Side-chain replacements in a minibinder against FliJ

The target was FliJ, a flagellar export protein from Bacillaceae. Its binding site lay along two helices, where a nonpolar strip was bordered by charged and polar side chains.

Target sequence: MTYSYKFHQILSLKEHEKEAVLVEYNKSIENFEIVGKKLYELLKQKEERQAGQSEKITRGSSIEDIQKYQRFMLKIDQDINNLQQLVAEARAQMQAKEKLLLEANIEMKKYERMKEIDYENFVMTNKCNENKLMNEISVQQFLRTRVNTE

Starting minibinder, 72 residues: SEMIKFVLFMAEGLTAMSNLVLIRFIQRLIKEVDDDGDDDDDDAKKERRDLLQALSIAKQKREAAAAAEAAQ

Folding the sequences together gives this model.
């Protein structure tokens, strides 16, 4: 009884701890995806602007158009570099949370197995006690029968 | 292509465990691009379709490997 109660409480605690880590892991995934999507969008904007500028040069570009293009490219390259750093940071955080989740799951599984063993022992003990009770009743009825026929 | 270069950058340094997260993200991103990209050339569309198929196969392989490890 006391042993079984302790495992139940510990298992519940470990399940809660795993779920808390899972929430944090899911948040880290969302951040990784958000930063990744922003990076992709900037890379695509750069590619489209480069293609558009190549068309303008073929048709004739003003000096103002070239200067505007160069300012855009300096800014977007800076933004891309900053996002690449944010992606690396998000990747590291996601992987750190994944490791914590794996460790929490291993710990929870350990206590789940202990609970399974405890339940199997409980079931086995109850079957043994039922057999002893049935045997004792049969002996008592047999003894009563013998006493009554004397 | 730019999608492949982007995928390789996003995959840089990932563990095998994190690759499923990346696979799911890239699959969603390609579907968003396909919805917006009616004017893309046929070569770009084929490349994205081929990438989606390769990602689906890689996802199945990683899920099977994870199930095998959990069974030990």
């Amino acid at each position: 009884m006391t042993y079984s109660y302790k495992f139940h409480q510990i298992l519940s605690l470990k399940e809660h701890e795993k779920e808390a880590v899972l929430v944090e892991y899911n948040k880290s995934i969302e951040n990784f995806e958000i930063v990744g999507k922003k990076l992709y969008e900037l890379l695509k904007q750069k590619e489209e602007r480069q293609a558009g500028q190549s068309e303008k040069i073929t048709r004739g570009s003003s000096i103002e158009d070239i200067q505007k293009y160069q300012r855009f490219m300096l800014k977007i390259d800076q933004d891309i570099n900053n996002l690449q750093q944010l992606v690396a940071e998000a990747r590291a955080q996601m992987q750190a949370k994944e490791k914590l989740l794996l460790e929490a799951n291993i710990e929870m599984k350990k206590y789940e197995r202990m609970k399974e063993i405890d339940y199997e022992n409980f079931v086995m003990t109850n079957k043994c006690n039922e057999n002893k009770l049935m045997n004792e009743i049969s002996v008592q009825q047999f003894l009563r029968t013998r006493v009554n026929t004397e | 292509s730019e999608m492949i270069k982007f995928v390789l950058f996003m995959a840089e340094g990932l563990t095998a465990m994190s690759n499923l997260v990346l696979i799911r993200f890239i699959q969603r991103l390609i579907k968003e691009v396909d919805d917006d990209g009616d004017d893309d050339d046929d070569d770009a569309k084929k490349e994205r379709r081929d990438l989606l198929q390769a990602l689906s196969i890689a996802k199945q392989k990683r899920e099977a490997a994870a199930a095998a490890e959990a069974a030990q």

One target helix presented Ile29, Phe32, Gly36, Leu39 and Tyr40, and the other Val87, Arg91, Met94, Gln95 and Glu98. The binder met them with its first two helices and the connecting loop. Every structure here, and every gain, loss or unchanged result, was estimated by computation rather than measured. Each candidate was made from the best design so far, initially the starting design, and compared with it; replacements were carried forward only where stated.

Candidate 1. Thr15Tyr changed a binder loop residue resting on target Gln95. In the second helix, Val21Ile changed a contact with target Ile29 and Met94, and Phe25Tyr a ring lying over target Glu33, Gly36 and Lys37. Predicted affinity fell sharply. No reliable complex emerged, so contacts could not show which replacement was responsible.

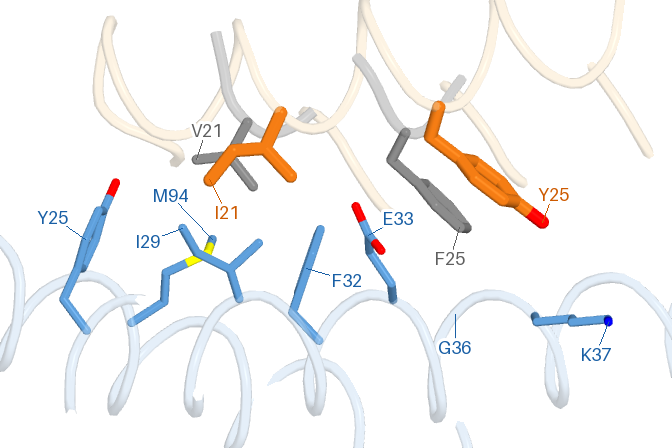
Val21Ile and Phe25Tyr near target Ile29, Glu33, Gly36 and Met94, with old side chains gray, new ones orange and target residues blue. Dashes in these pictures mark polar contacts in a single prediction; only those that persist from model to model count as bonds in the text.

Candidate 2. Met3Glu, Phe6Tyr and Arg28Ile came together. In the binder's first helix, Met3 had touched target Tyr40, and Phe6 target Gly36, Leu39 and Tyr40; in the second, Arg28 had formed a salt bridge with target Glu33. By the model, this candidate was far less likely to bind, and its placement was uncertain. Adding charge at a nonpolar contact while removing an ion pair may have contributed.

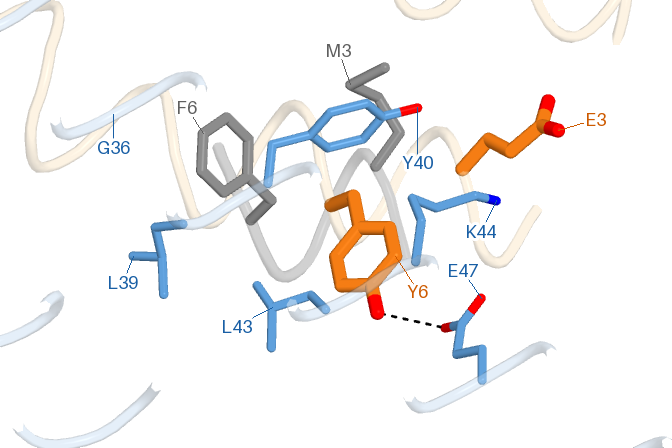
Phe6Tyr and Met3Glu beside target Gly36, Leu39, Tyr40 and Leu43.

Candidate 3. Phe6Thr and Phe25Arg replaced the binder rings flanking target Gly36, while Gly13His altered a loop residue with a backbone hydrogen bond to target Gln95. The candidate came out far behind in the prediction, without a dependable binding arrangement. Glycine leaves a shallow hollow on a helix that flat rings can cover, so losing both rings was one plausible cause.

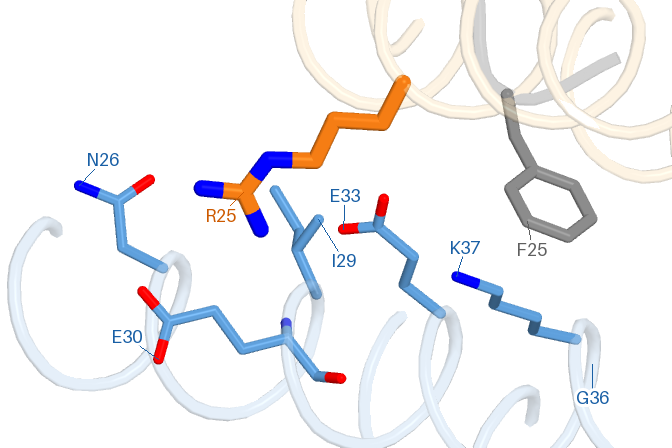
Phe25Arg near target Ile29, Glu33, Gly36 and Lys37.

Candidate 4. Leu14Val shortened a binder loop side chain that leaned on target Arg91. Predicted affinity stayed about level. Valine kept that contact, and binder Ser18 gained a backbone hydrogen bond to target Glu98. A smaller nonpolar group apparently served equally well against the arginine.

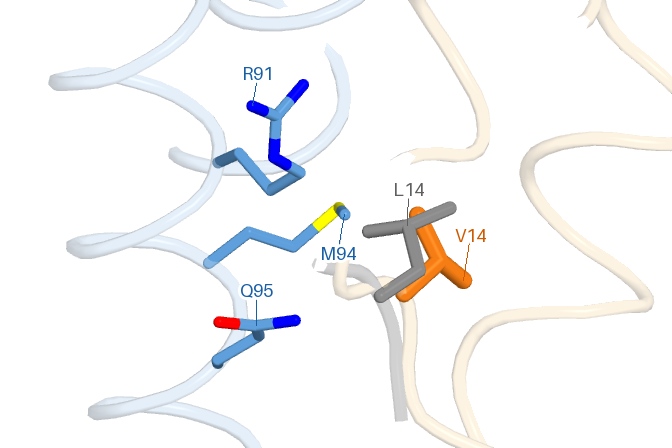
Leu14Val with target Arg91, Met94 and Gln95.

Candidate 5. Phe6Tyr, alone this time, added a hydroxyl to the binder ring seated against target Gly36, Leu39 and Tyr40. The design was predicted to bind more weakly. The tyrosine hydrogen-bonded to the backbone of target Gly36 and touched Leu39, Tyr40 and Leu43. A helical backbone already has hydrogen-bond partners, so the new bond may not have repaid the cost of taking the hydroxyl out of water.

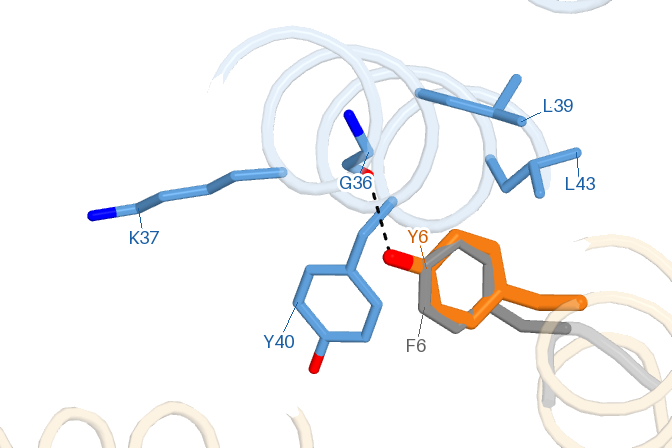
Phe6Tyr among target Gly36, Leu39, Tyr40 and Leu43.

Candidate 6. Met17Trp, Ser18Thr and Leu22Asp all lay in the binder's second helix. Met17 had contacted target Glu98 and Leu102, Ser18 had hydrogen-bonded to Glu98, and Leu22 had grazed target Phe32. The modelled interface deteriorated greatly. Trp17 made a hydrogen bond to target Tyr25 and Asp22 a salt bridge to target Arg91, but Thr18 lacked the serine's bond. Binder Phe6 also left target Gly36, and binder Phe9 lost its backbone bond to Arg91. The new polar pairings possibly came at the expense of more useful contacts.

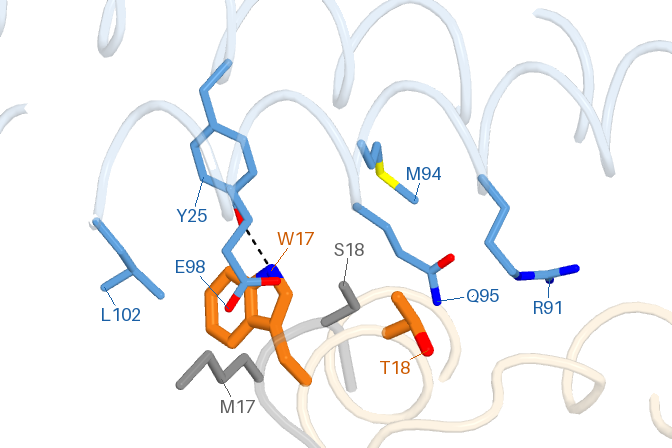
Met17Trp and Ser18Thr near target Tyr25, Arg91, Gln95 and Glu98.

Candidate 7. Phe9Ser removed a first-helix ring that met target Leu39, Gln84 and Val87. Alongside it, Thr15Ile changed the loop contact with target Gln95, and Val33Asn a second-helix contact with target Tyr40. Binding became much less likely, by the model. With no trustworthy structure of the complex, the loss could not be traced to one replacement.

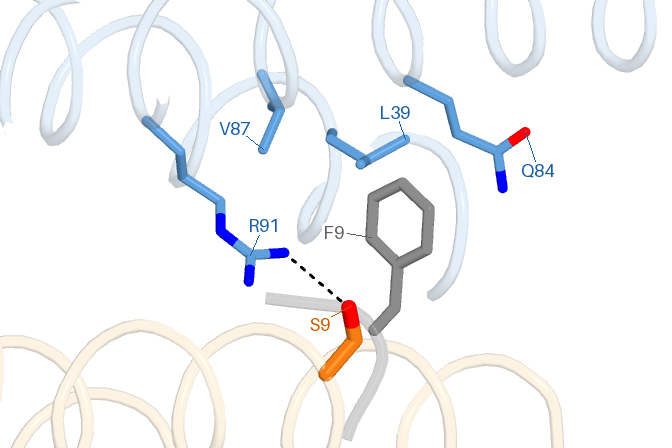
Phe9Ser facing target Leu39, Gln84, Val87 and Arg91.

Candidate 8. Met3Phe and Leu29Pro replaced binder residues bordering target Tyr40, and Met17Ala trimmed the side chain reaching target Glu98 and Leu102. Predicted affinity dropped steeply, and the binder found no well-defined position. Proline lacks the backbone hydrogen that a helix needs, which made Leu29Pro a reasonable suspect, though it was not tested alone.

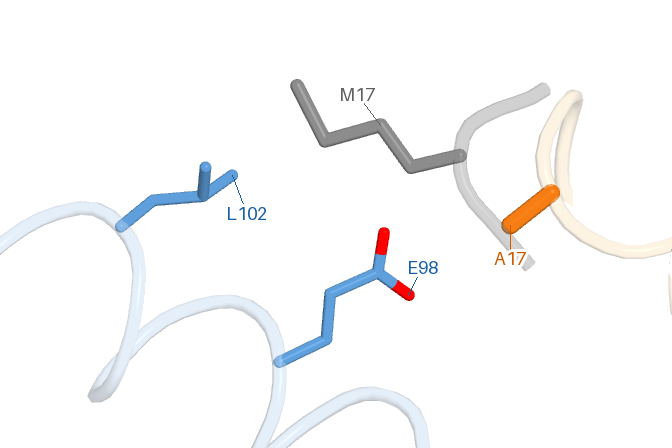
Met17Ala near target Glu98 and Leu102, with the variant laid onto the earlier design's pose.

Candidate 9. Val21Arg, Leu22Met and Phe25Asp changed the middle of the binder's second helix. The valine had sat against target Ile29 and Met94, the leucine near target Phe32, and the ring over target Glu33, Gly36 and Lys37. The prediction put this candidate far behind and gave no convincing complex. Charges probably suited these nonpolar contacts poorly, especially an aspartate facing Glu33.

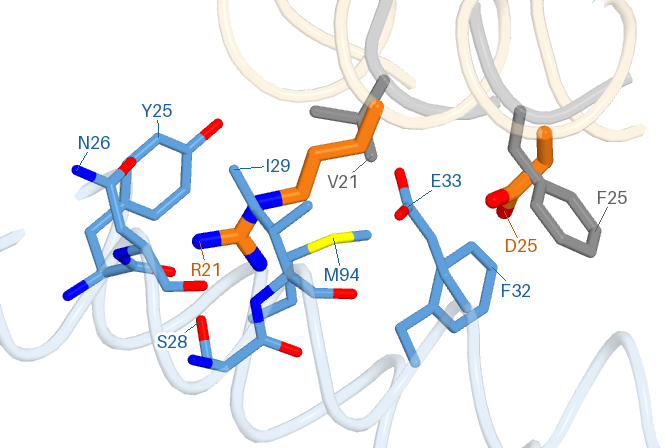
Val21Arg and Phe25Asp near target Ile29, Phe32, Glu33 and Met94, with the variant overlaid on the earlier pose.

Candidate 10. Phe25Ser was the only replacement, exchanging the binder ring across target Glu33, Gly36 and Lys37 for a small polar group. Much weaker binding was predicted, and the binder could no longer be placed reliably. Serine was presumably too short to cover the glycine and the carbon stems of its charged neighbours.

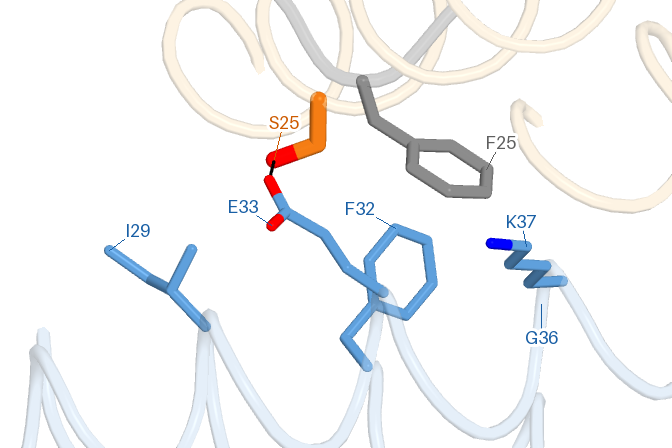
Phe25Ser opposite target Glu33, Gly36 and Lys37.

Candidate 11. Phe9Tyr, Leu22Trp and Phe25Tyr enlarged binder residues lying, respectively, against target Leu39, Gln84 and Val87, at the edge of target Phe32, and over target Gly36. The modelled interface neither improved nor deteriorated appreciably. Binder Tyr9 hydrogen-bonded to the backbone of Gln84, Trp22 still only brushed Phe32, and binder Tyr25 rested on target Glu33. Tyrosine was thus tolerated at position 25 in this company, perhaps because it preserved a ring.

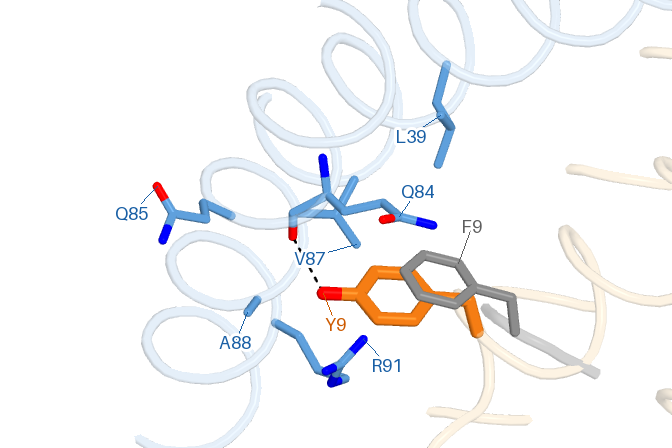
Phe9Tyr beside target Leu39, Gln84, Val87 and Arg91.

Candidate 12. Glu2Leu replaced an acidic residue at the start of the binder's first helix, which had lain against the likewise negative target Glu47. Predicted affinity rose, and this became the best design so far, with Leu2 carried forward. The leucine nestled among target Tyr40, Leu43, Lys44 and Glu47. It probably helped both by removing repulsion and by extending the nonpolar contact surface.

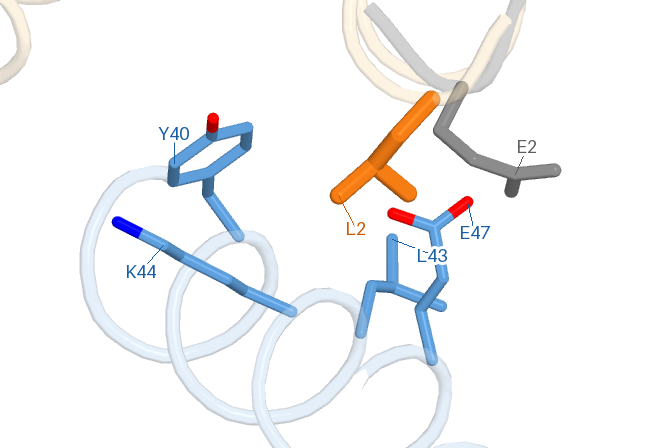
Glu2Leu with target Tyr40, Leu43, Lys44 and Glu47.

Candidate 13. Phe9Tyr was combined with Glu12Tyr and Arg28Lys. Binder Phe9 and the loop residue Glu12 had both made backbone hydrogen bonds to target Arg91, while binder Arg28 had paired with target Glu33. The model judged binding far less likely and settled on no clear arrangement. The earlier tolerance of Tyr9 cast suspicion on the other two replacements without separating them.

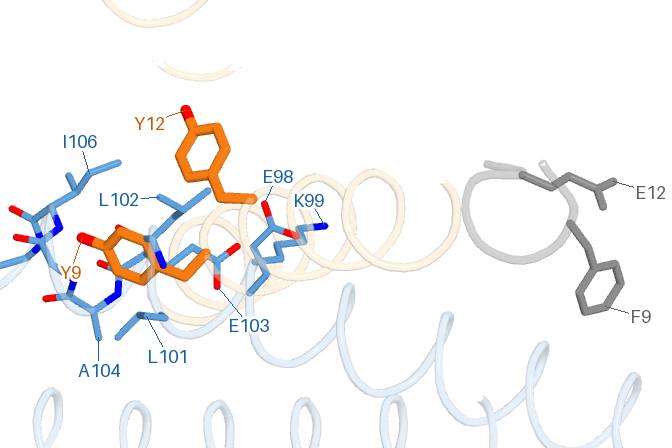
Phe9Tyr and Glu12Tyr with the variant laid onto the earlier pose, showing target residues including Glu98, Leu101 and Leu102.

Candidate 14. Lys5Asp in the first helix and Asp38Gly in a later loop altered binder residues with no persistent target contact, while Ser18Gly removed a hydrogen bond to target Glu98. The candidate came out far ahead in the prediction, and all three replacements passed into the best design so far. Gly18 only skimmed target Met94 and Glu98, but binder Phe6 now reached target Leu43, binder Thr15 met Glu98, and binder Met17 met target Tyr25. Binder Leu2 and Val33 lost touch with target Tyr40. Removing the serine side chain may have let the binder settle differently, although no replacement could be credited individually.

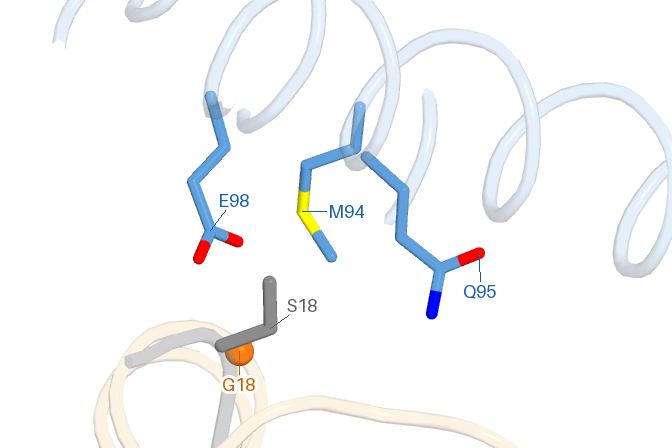
Ser18Gly near target Met94, Gln95 and Glu98.

Candidate 15. Met3Leu changed a binder contact with target Tyr40, Met17Ala shortened the residue against target Tyr25 and Glu98, and Glu32Ile removed a second-helix salt bridge to target Lys37. Predicted binding was essentially unchanged. Leu3 still touched Tyr40, whereas Ala17 and Ile32 made only glancing contacts. The long methionine at 17 and the ion pair seemed dispensable in this combination.

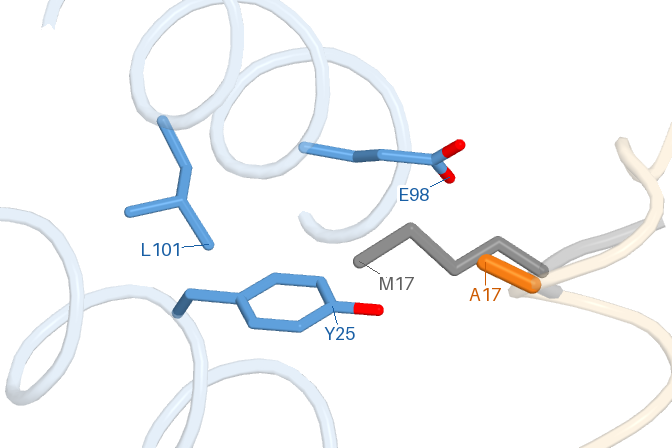
Met17Ala beside target Tyr25, Glu98 and Leu101.

Candidate 16. Gly13Ile put a branched side chain where the binder loop had a backbone hydrogen bond to target Gln95. A large fall in predicted affinity followed. Ile13 pressed on target Arg91 instead; binder Phe9 lost its backbone bond to Arg91 and its contact with target Val87, and binder Met10 left target Gly36. Glycine likely allowed a close approach or loop shape that isoleucine could not.

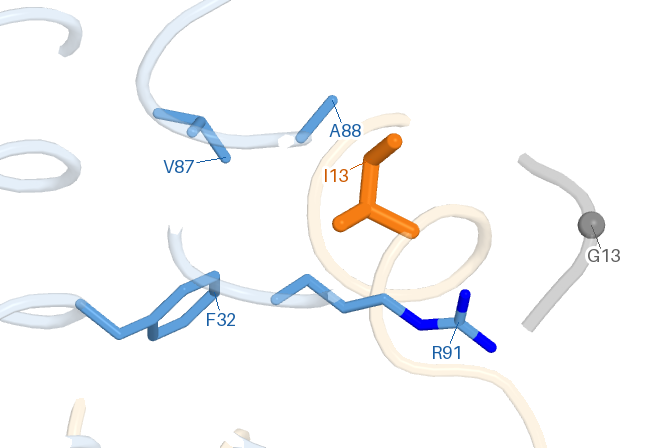
Gly13Ile near target Phe32, Val87, Ala88 and Arg91, with the old binder laid onto the new pose.

Candidate 17. Val21Asn placed a polar amide at the binder position between target Ile29 and Met94. The modelled interface deteriorated severely. Asn21 held no lasting contact and the binder shifted, with its Met3 reaching target Leu43 and Glu47 while its loop lost hydrogen bonds to target Gln95 and Glu98. Valine's nonpolar fit apparently helped keep the whole binder aligned.

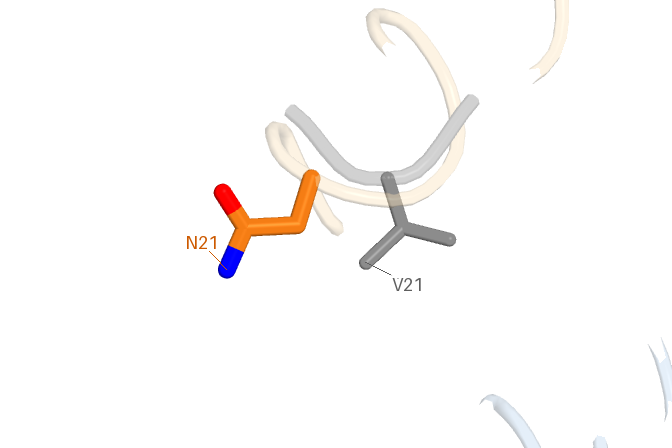
Val21Asn with the old binder laid onto the new pose and no target residue near enough to be drawn.

Candidate 18. Glu12Trp replaced a binder loop residue that by now held target Arg91 through both a backbone hydrogen bond and a salt bridge. This design was predicted to bind far more weakly, with no credible docked structure. Lost charge pairing, added bulk or both could explain the result, which echoed the candidate containing Glu12Tyr.

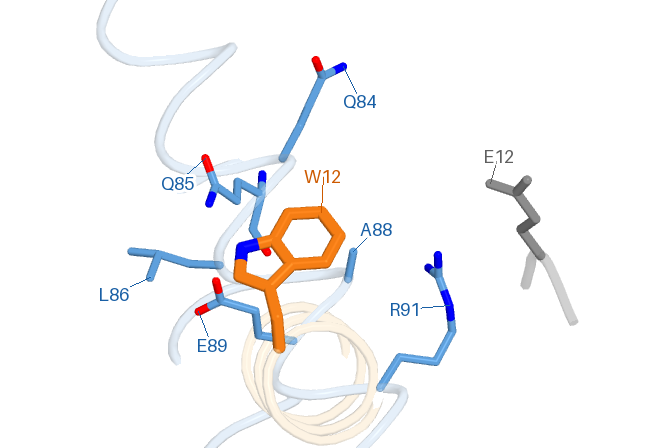
Glu12Trp near target Gln84, Ala88 and Arg91, with the variant superimposed on the earlier pose.

Candidate 19. Phe9Gln exchanged the binder ring against target Leu39, Gln84 and Val87 for a flexible amide. The prediction came out about even. Gln9 gave up Leu39 and Val87, but lay against Gln84, hydrogen-bonded to it and kept the backbone bond to target Arg91. The polar contact may have offset the lost nonpolar ones.

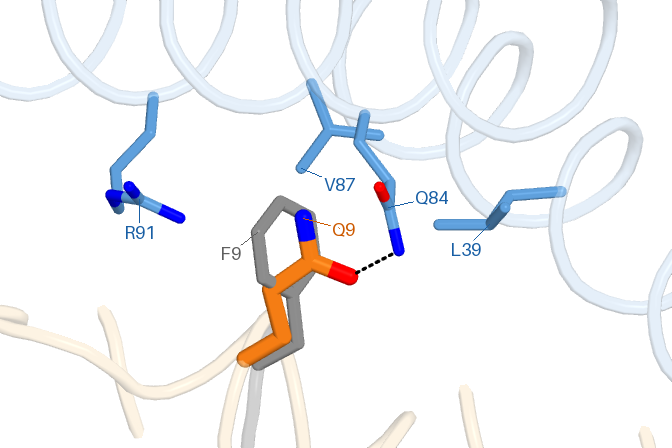
Phe9Gln with target Leu39, Gln84, Val87 and Arg91.

The best design overall was candidate 14, carrying Glu2Leu, Lys5Asp, Ser18Gly and Asp38Gly. It came out far ahead of the start in the prediction, with a confidently modelled interface. Its third helix also took part: binder Glu47 hydrogen-bonded to target Tyr40 and formed a salt bridge with target Lys44, while binder Leu51 rested on Tyr40.

Final sequence: SLMIDFVLFMAEGLTAMGNLVLIRFIQRLIKEVDDDGGDDDDDAKKERRDLLQALSIAKQKREAAAAAEAAQ

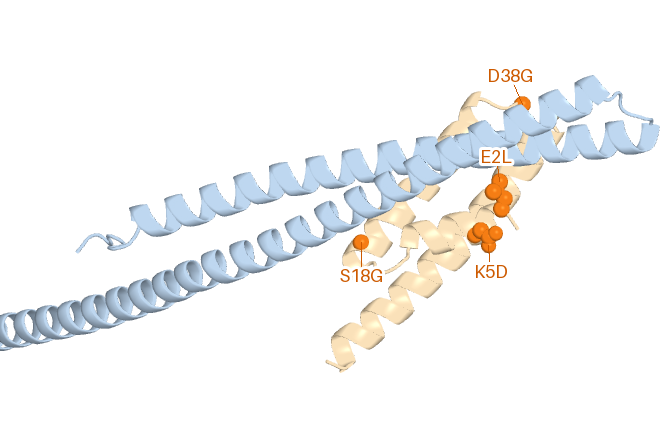
The whole final complex, with the target pale blue, the binder pale orange and side chains that differ from the start as orange spheres.

Against this target, the predictions favored nonpolar cover along the helices: binder Phe6 and an aromatic ring at 25 around target Gly36, a nonpolar residue such as valine at 21 against target Ile29 and Met94, and leucine rather than glutamate at 2 beside target Glu47. Binder Met10 spanned both target helices but was never varied. In the binder loop, they favored Glu12 and Gly13 facing target Arg91 and Gln95, while Gly18 was favored only as a set with Asp5 and Gly38.

Binder positions 9 and 14 allowed some freedom, as did 3, 17 and 32 when changed together. The predictions disfavored a hydroxyl on the ring at 6, small polar residues at 21 or 25, and bulky replacements at 12 or 13. An added hydrogen bond or salt bridge was no assurance of higher predicted affinity, particularly when nonpolar contacts or backbone bonds were lost in exchange.